Researcher: The binder covers a surface of strands, loops and a helix on a HicA family toxin, from a type II toxin-antitoxin system in the PVC group. It is an antibody Fv.

Target sequence: MVRRQAIFQTSLSRQREQKRPSTKGRQVLAALLRIGWTIKRQVGSHQLLEKAGWSDFVFAFHDREEIGPKMLSRIAKKTGLRPEDL

Starting design: VH: QVQLVQSGAEVKKPGSSVKVSCKASGGNLDNSLISWVRQAPGQGLEWMGGIFFQMGRTNYAQKFQGRVTITADESTSTAYMELSSLRSEDTAVYYCARLDFSQPDPSGSFISGFDIWGQGTTVTVSS VL: QSALTQPASVSASPGQSITISCTGTSSDVGQLKGVSWYQQHPGKAPKLLIFDVTKRPSGVSHRFSGSKSGNTASLTISGLQAEDEADYYCASFDSGDTIVFGTGTKVTVL

Predicted starting complex, target first:
């Protein structure tokens, strides 16, 4: 838990130093789809995602919403998302 | 089948805070939005806010922004609602309710129902 | 935050049908996304009757049906019975992924 949060926080700090890093909901969702998640259902701007071998995951973020390092760490724990997938 | 069991009635003084619990039994809340809805005496239902249980992400009604805090404890399948700076008009029955994203709809369309409600918690704010 | 508008009360005799309207009253709720309907008897928690505009959960009588046209959703109770005497609420998402309840309708069985 703590190690994954630290890894994401460090990566996000480097993105800010380069002036235009953005980790928005649509970017995180796109990364989840690239690593094999698929949309099972959609509820407004929220999606229930599925992937074989994993429990279903509710992606509850708007496309333009900024997702911070603490929340990225929670997503990583539930989905296997890594900083390099973004 | 999942049931939501809420903590007991509370009597509070103006200016204090109240924290109400909502515990799931007979299942988990992993794919659920847990909402808090209150009902003042003789009044209608009023949505206060909710939490996506798995992620801990919250949304609050604008009226309660800054006074309400909703949290979740995955290990005990319990959601909490804390309302601060209580006033007499906060006297109400407070419900938790579940919206379950995992319920299948053959069409794959939007699922929008609170299918399970807690029994309600009466909060009385008086001097 | 606006409430969805419902009639304050509706009454009819046993065996008749009634319709309860639910109308969006602001731009935030004007499209009525994912409408649900709830029945509440005095002193009890609400019970889900209809979700996703038209769908009934298991155990809910086919006498309850839902529909939507434009900015108005409707709940119809056919074959009205004494136990249908209760308060009824609609709910919908608004544009901010928050939830808005209707003002509530008291149904009286004459």
């Amino acid at each position: 838990m703590v190690r994954r949060q630290a890894i994401f926080q460090t990566s996000l700090s480097r993105q800010r130093e380069q002036k235009r890093p953005s980790t928005k909901g649509r970017q995180v969702l796109a990364a989840l789809l690239r690593i094999g998640w698929t949309i099972k259902r959609q509820v407004g701007s929220h999606q229930l995602l599925e992937k074989a071998g994993w429990s279903d995951f509710v992606f509850a973020f708007h496309d333009r919403e900024e997702i911070g390092p603490k929340m990225l760490s929670r997503i990583a724990k539930k989905t296997g998302l890594r900083p390099e997938d973004l | 089948q999942v049931q939501l069991v809420q903590s007991g009635a509370e009597v509070k003084k103006p200016g204090s805070s109240v924290k109400v619990s909502c515990k799931a039994s007979g299942g988990n809340l992993d794919n659920s939005l847990i909402s808090w809805v209150r009902q003042a005496p003789g009044q209608g239902l009023e949505w206060m806010g909710g939490i996506f249980f798995q992620m801990g992400r919250t949304n609050y009604a604008q009226k309660f922004q800054g006074r309400v805090t909703i949290t979740a404890d995955e290990s005990t399948s319990t959601a909490y609602m804390e309302l601060s700076s209580l006033r007499s008009e906060d006297t109400a029955v407070y419900y938790c309710a579940r919206l379950d994203f995992s319920q299948p709809d053959p069409s794959g369309s939007f699922i929008s129902g609170f299918d399970i409600w807690g029994q309600g918690t009466t909060v009385t704010v008086s001097s | 935050q606006s409430a969805l508008t419902q009639p304050a009360s509706v009454s009819a005799s046993p065996g008749q049908s009634i319709t309860i309207s639910c109308t969006g009253t602001s731009s935030d709720v004007g499209q009525l996304k994912g409408v649900s309907w709830y029945q509440q008897h005095p002193g009890k928690a609400p019970k889900l009757l209809i979700f996703d505009v038209t769908k009934r959960p298991s155990g809910v009588s086919h006498r309850f049906s839902g529909s939507k046209s434009g900015n108005t959703a409707s709940l119809t109770i056919s074959g009205l019975q004494a136990e249908d005497e209760a308060d009824y609420y609609c709910a919908s998402f608004d544009s901010g992924d928050t939830i808005v309840f209707g003002t509530g309708t008291k149904v009286t069985v004459l």

Modeller: The structures and binding effects here are model predictions, and experiments might disagree. Numbering is sequential along each chain. H: and L: mark the binder's heavy and light chains, and residues without a prefix are the target's. Each trial is compared with the baseline, the best design so far.

Researcher: What does H:L99F do in CDR-H3?

Modeller: Predicted affinity rises, making this the baseline. The leucine has no steady target contact, whereas the larger phenylalanine reaches V43. H:F110 leaves V43, and H:I111 and H:S112 gain hydrogen bonds to R41, so the benefit may come partly from the loop resettling.

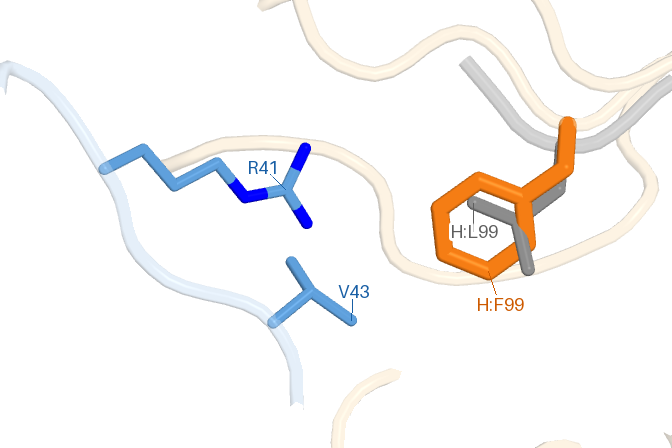
H:L99F is shown near R41 and V43, with the old side chain gray, the new one orange and target residues blue. In every panel, a dashed line is a polar contact in that particular model; the text counts only contacts that most of the models share.

Researcher: And H:R57K in CDR-H2?

Modeller: It is predicted to improve binding and is kept. Lysine retains the salt bridge to E65, the hydrogen bond to the A60 backbone and the packing on F61. Packing on A60 goes, as does the bond from H:S112 to R41, so the contacts don't explain the gain.

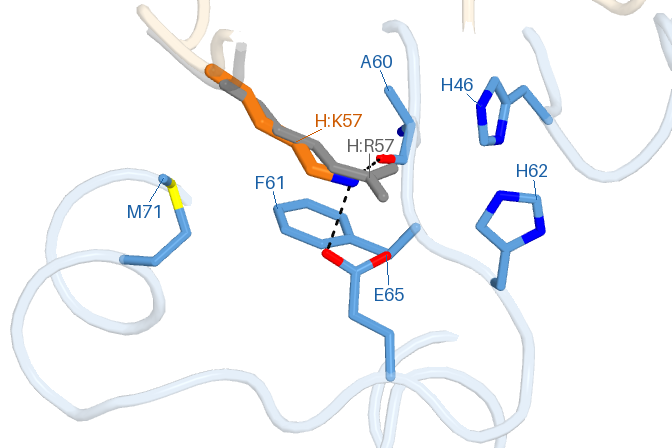
H:R57K is shown with H46, A60, F61, H62, E65 and M71.

Researcher: How does H:N31T in CDR-H1 fare?

Modeller: It ranks higher and carries forward. Asparagine rests against V58, while threonine touches D56 too. H:Q54 gains packing on F57 and hydrogen bonds to the D56 and V58 backbone, although H:F99 slips off V43. The compact, branched side chain may let both loops sit closer to this strand.

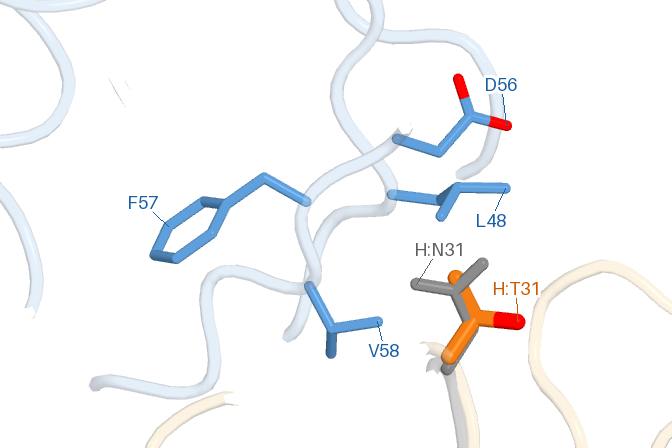
H:N31T is shown with L48, D56, F57 and V58.

Researcher: What about H:Q54Y + H:K57F?

Modeller: Predicted affinity falls, so the baseline stays. Tyrosine bonds to R74 but gives up glutamine's hydrogen bonds to the D56 and V58 backbone. Phenylalanine lies against E65 and can supply neither lysine's salt bridge nor its bond to A60. Losing these polar anchors probably costs more than the rings return, though either replacement could be responsible.

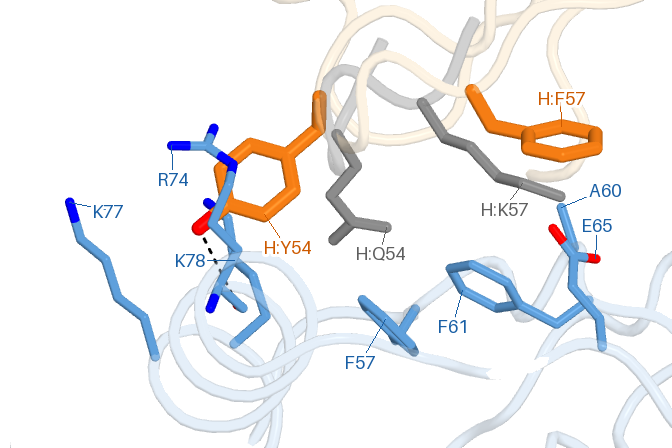
H:Q54Y + H:K57F is shown with F57, A60, F61, E65, R74, K77 and K78.

Researcher: What happens with H:T31D + L:D97E?

Modeller: Predicted binding is sharply reduced, and the pair is dropped. Aspartate at H:31 loses most of threonine's contact with D56 and V58, perhaps repelled by D56. In CDR-L3, the longer glutamate still touches H62 but loses aspartate's hydrogen bonds to S45, H46 and H62. Keeping the charge does not preserve the geometry.

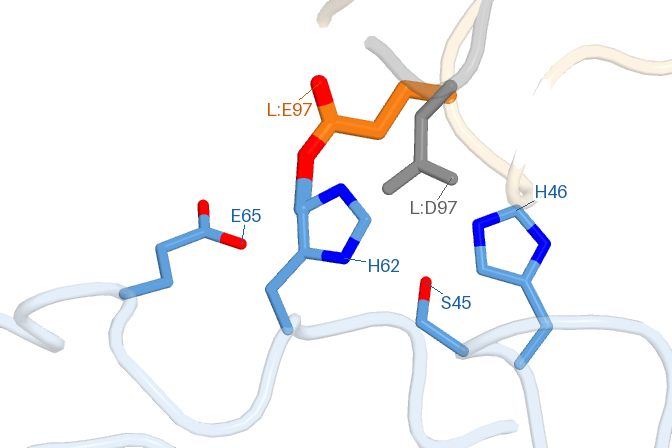
L:D97E is shown with S45, H46, H62 and E65.

Researcher: What does H:G56E bring to CDR-H2?

Modeller: Predicted binding is essentially unchanged, so glycine stays. It only grazes R74, whereas glutamate packs against it and forms a salt bridge. The cost of shedding water from the charges may cancel their attraction.

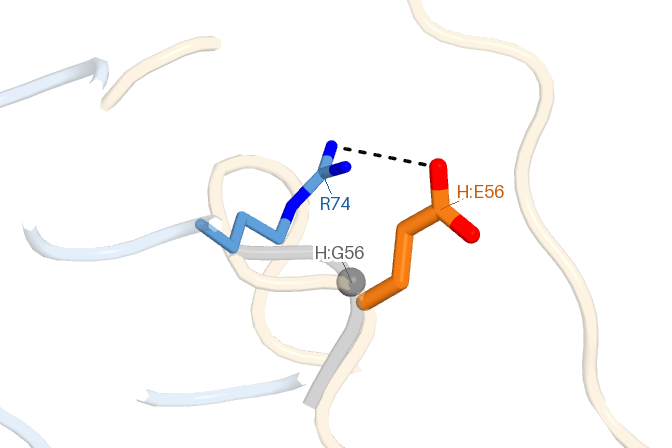
H:G56E is shown with R74.

Researcher: And H:F99R + H:S112L, both in CDR-H3?

Modeller: The pair is computed to be unfavorable and is discarded. Arginine, like the phenylalanine it replaces, makes little contact. Leucine reaches V43 but cannot make serine's hydrogen bond to R41, which is present in this baseline. H:F101 also loses its backbone bond to R41, suggesting a looser hold on that strand.

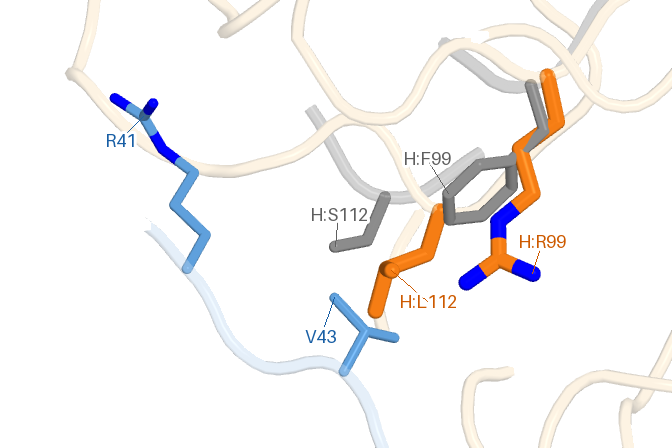
H:F99R + H:S112L is shown with R41 and V43.

Researcher: In the same loop, how does H:F101I + H:F110Y do?

Modeller: It ranks lower, leaving the baseline in place. Isoleucine keeps V43 and H46 and adds L48, but loses V58 and the backbone bond to R41. Tyrosine keeps the packing on K40 and R41 and gains a backbone bond to R41, while H:I111 loses its own. A ring at H:101 may span this patch better, but that replacement is not tested alone.

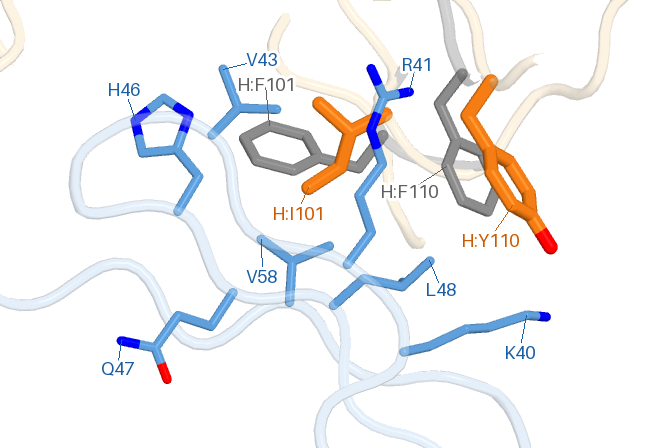
H:F101I + H:F110Y is shown with K40, R41, V43, H46, Q47, L48 and V58.

Researcher: What comes of H:F52V + H:M55L in CDR-H2?

Modeller: Predicted binding is improved, and both enter the baseline. Valine keeps V58 and A60 while releasing H46. Leucine keeps F57, M71 and the backbone bond to R74, trading methionine's packing on R74, I75 and K78 for A60 and F61. Together, these branched side chains may fit the hydrophobic patch more snugly.

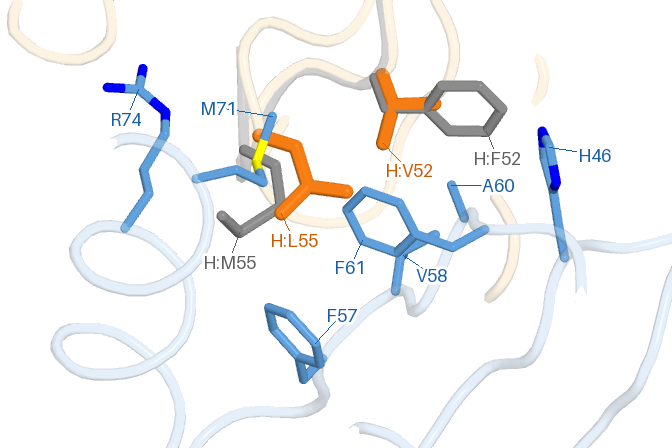
H:F52V + H:M55L is shown with H46, F57, V58, A60, F61, M71 and R74.

Researcher: And H:P104K + L:G34Y?

Modeller: This pair is computed to be favorable and is adopted. Neither proline nor lysine at H:104 contacts the target steadily. In CDR-L1, tyrosine fills space that glycine leaves empty, packing on V43 and hydrogen bonding to the G44 backbone. That makes it the likelier contributor, although removing a proline could also reshape CDR-H3.

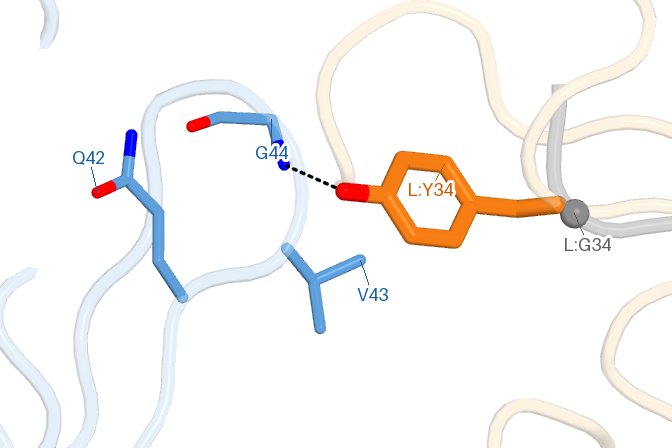
L:G34Y is shown with Q42, V43 and G44.

Researcher: What is the effect of H:L55D + H:F110W?

Modeller: It is predicted to impair binding, so neither is kept. Aspartate bonds to the A60 backbone but loses leucine's packing on F57 and M71. Tryptophan keeps K40 and R41 and adds L48, while L:Y34 loses its bond to G44. Placing a charge in the hydrophobic patch is a plausible cause.

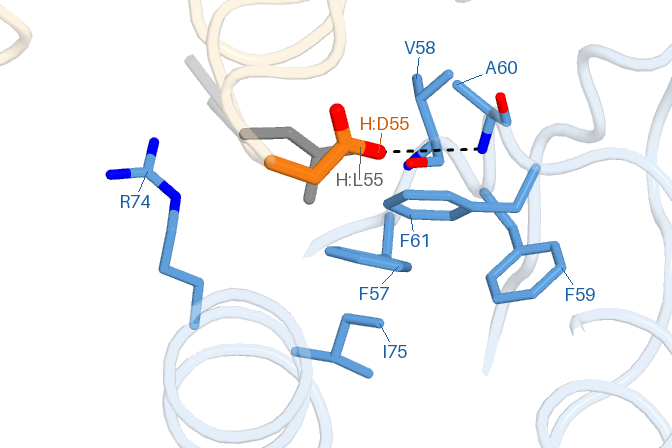
H:L55D is shown with F57, V58, F59, A60, F61, R74 and I75.

Researcher: What about H:L55N alone?

Modeller: Predicted affinity falls, and leucine stays. Asparagine keeps M71 and bonds to the V58 backbone, but loses F57 and F61, while H:V52 comes off A60. Even without a charge, a polar group seems a poor substitute for hydrophobic packing here.

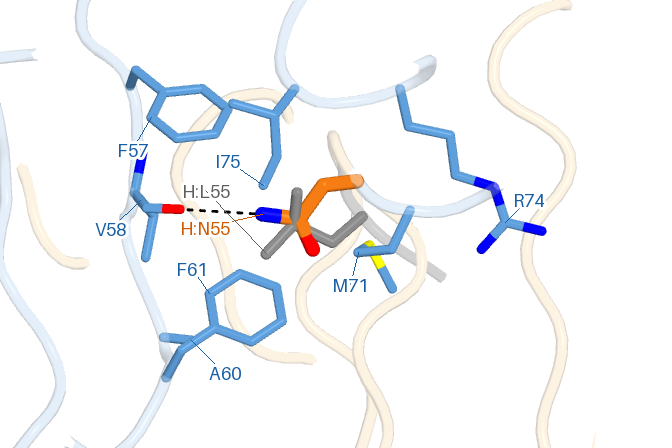
H:L55N is shown with F57, V58, A60, F61, M71, R74 and I75.

Researcher: How does H:F99Y + L:G96P compare?

Modeller: It ranks about level, and the baseline stands. Tyrosine packs on and hydrogen bonds to R41, which phenylalanine only brushes. In CDR-L3, proline packs on V43 and H46 but loses glycine's backbone bond to H46, and L:Y34 loses its bond to G44. Gains and losses may cancel.

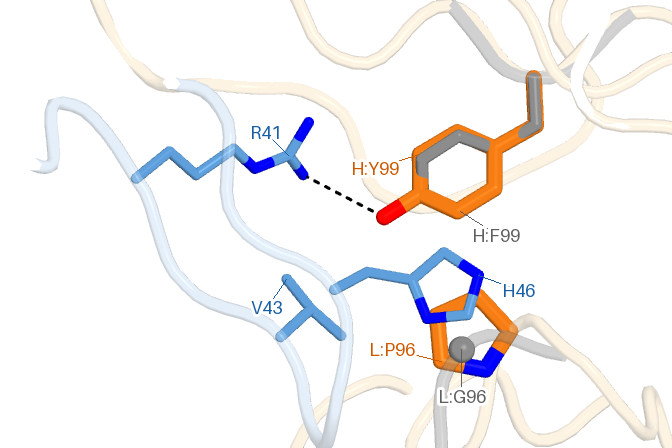
H:F99Y + L:G96P is shown with R41, V43 and H46.

Researcher: And H:S102R + L:S95Y?

Modeller: Predicted binding barely changes, so both serines remain. Each makes only glancing contact. Arginine in CDR-H3 adds packing on L48 and a salt bridge to D56, but nearby K40 may repel it. Tyrosine in CDR-L3 merely skims H62.

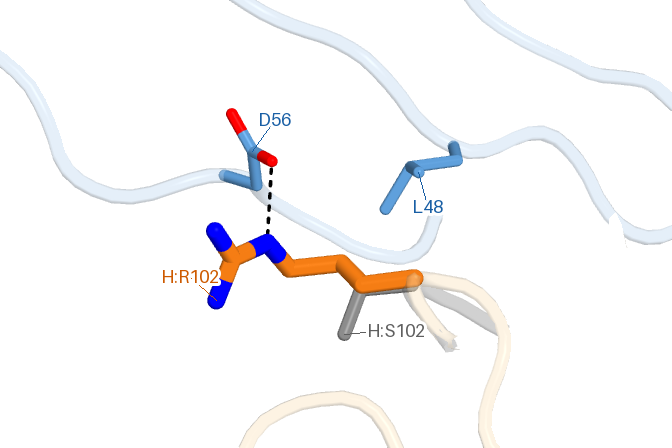
H:S102R is shown with L48 and D56.

Researcher: What does L:S95R do by itself?

Modeller: Predicted affinity holds about steady, and it is not adopted. Serine lies loosely near V43, S45, H46 and H62, while arginine only brushes H62. Bonds elsewhere shift both ways, and neither large side chain tried here finds a firm partner.

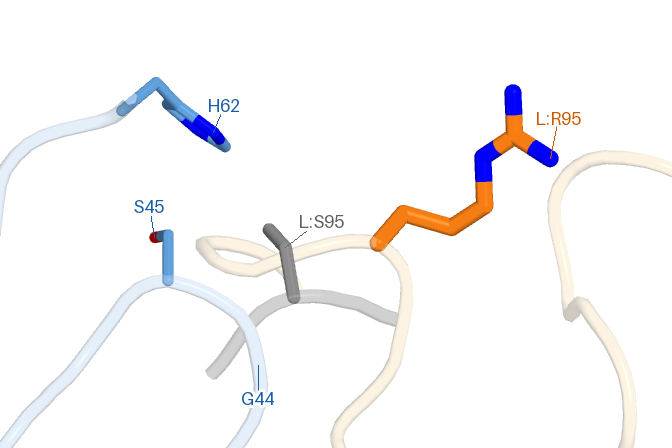
L:S95R is shown with G44, S45 and H62.

Researcher: And H:F110W by itself?

Modeller: Predicted binding is about the same, so phenylalanine stays. Tryptophan keeps K40 and R41 and adds L48 to no clear benefit. This points to aspartate as the cause of the loss with H:L55D + H:F110W.

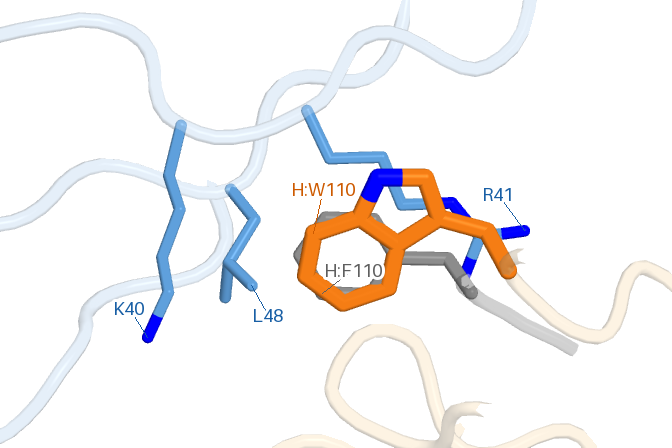
H:F110W is shown with K40, R41 and L48.

Researcher: Which design is best overall?

Modeller: The one carrying H:N31T + H:F52V + H:M55L + H:R57K + H:L99F + H:P104K + L:G34Y. Its predicted binding is far better than the start's, and its interface is modelled with confidence.

Final design: VH: QVQLVQSGAEVKKPGSSVKVSCKASGGNLDTSLISWVRQAPGQGLEWMGGIVFQLGKTNYAQKFQGRVTITADESTSTAYMELSSLRSEDTAVYYCARFDFSQKDPSGSFISGFDIWGQGTTVTVSS VL: QSALTQPASVSASPGQSITISCTGTSSDVGQLKYVSWYQQHPGKAPKLLIFDVTKRPSGVSHRFSGSKSGNTASLTISGLQAEDEADYYCASFDSGDTIVFGTGTKVTVL

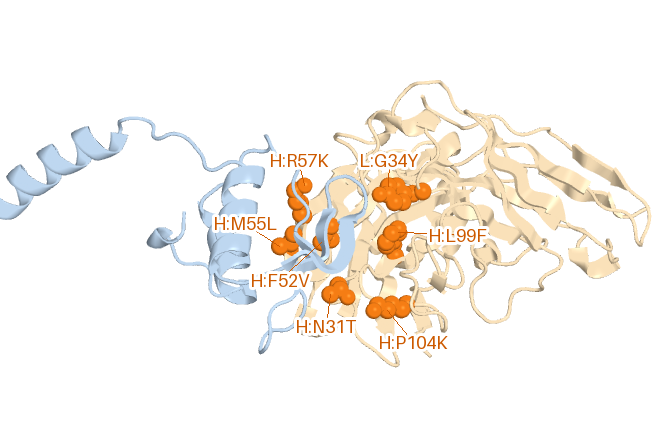
The final complex is shown with the target pale blue, the binder pale orange and side chains that differ from the start as orange spheres.

Researcher: What does this target want from a binder?

Modeller: The predictions favor compact hydrophobic side chains over F57, V58, A60, F61 and M71, supplied by H:V52 and H:L55, with threonine at H:31 beside D56 and V58. Around V43 they favor aromatic rings at H:101 and L:34, with phenylalanine nearby at H:99. H:F110 covers K40 and R41.

Polar anchors surround this packing. H:K57 pairs with E65 and bonds to the A60 backbone, H:Q54 bonds to the V58 backbone, and framework H:E74 pairs with K78. CDR-H3 hydrogen bonds to R41, while L:G96 and the short L:D97 sit at H46.

The predictions argue against polar residues at H:55. Less certainly, because these come from paired trials, they disfavor an acid at H:31, a longer acid at L:97, rings at H:54 and H:57, and changes that loosen the hold on R41. Added salt bridges to R74 or D56, and extra bulk at L:95 or H:110, bring no clear predicted gain.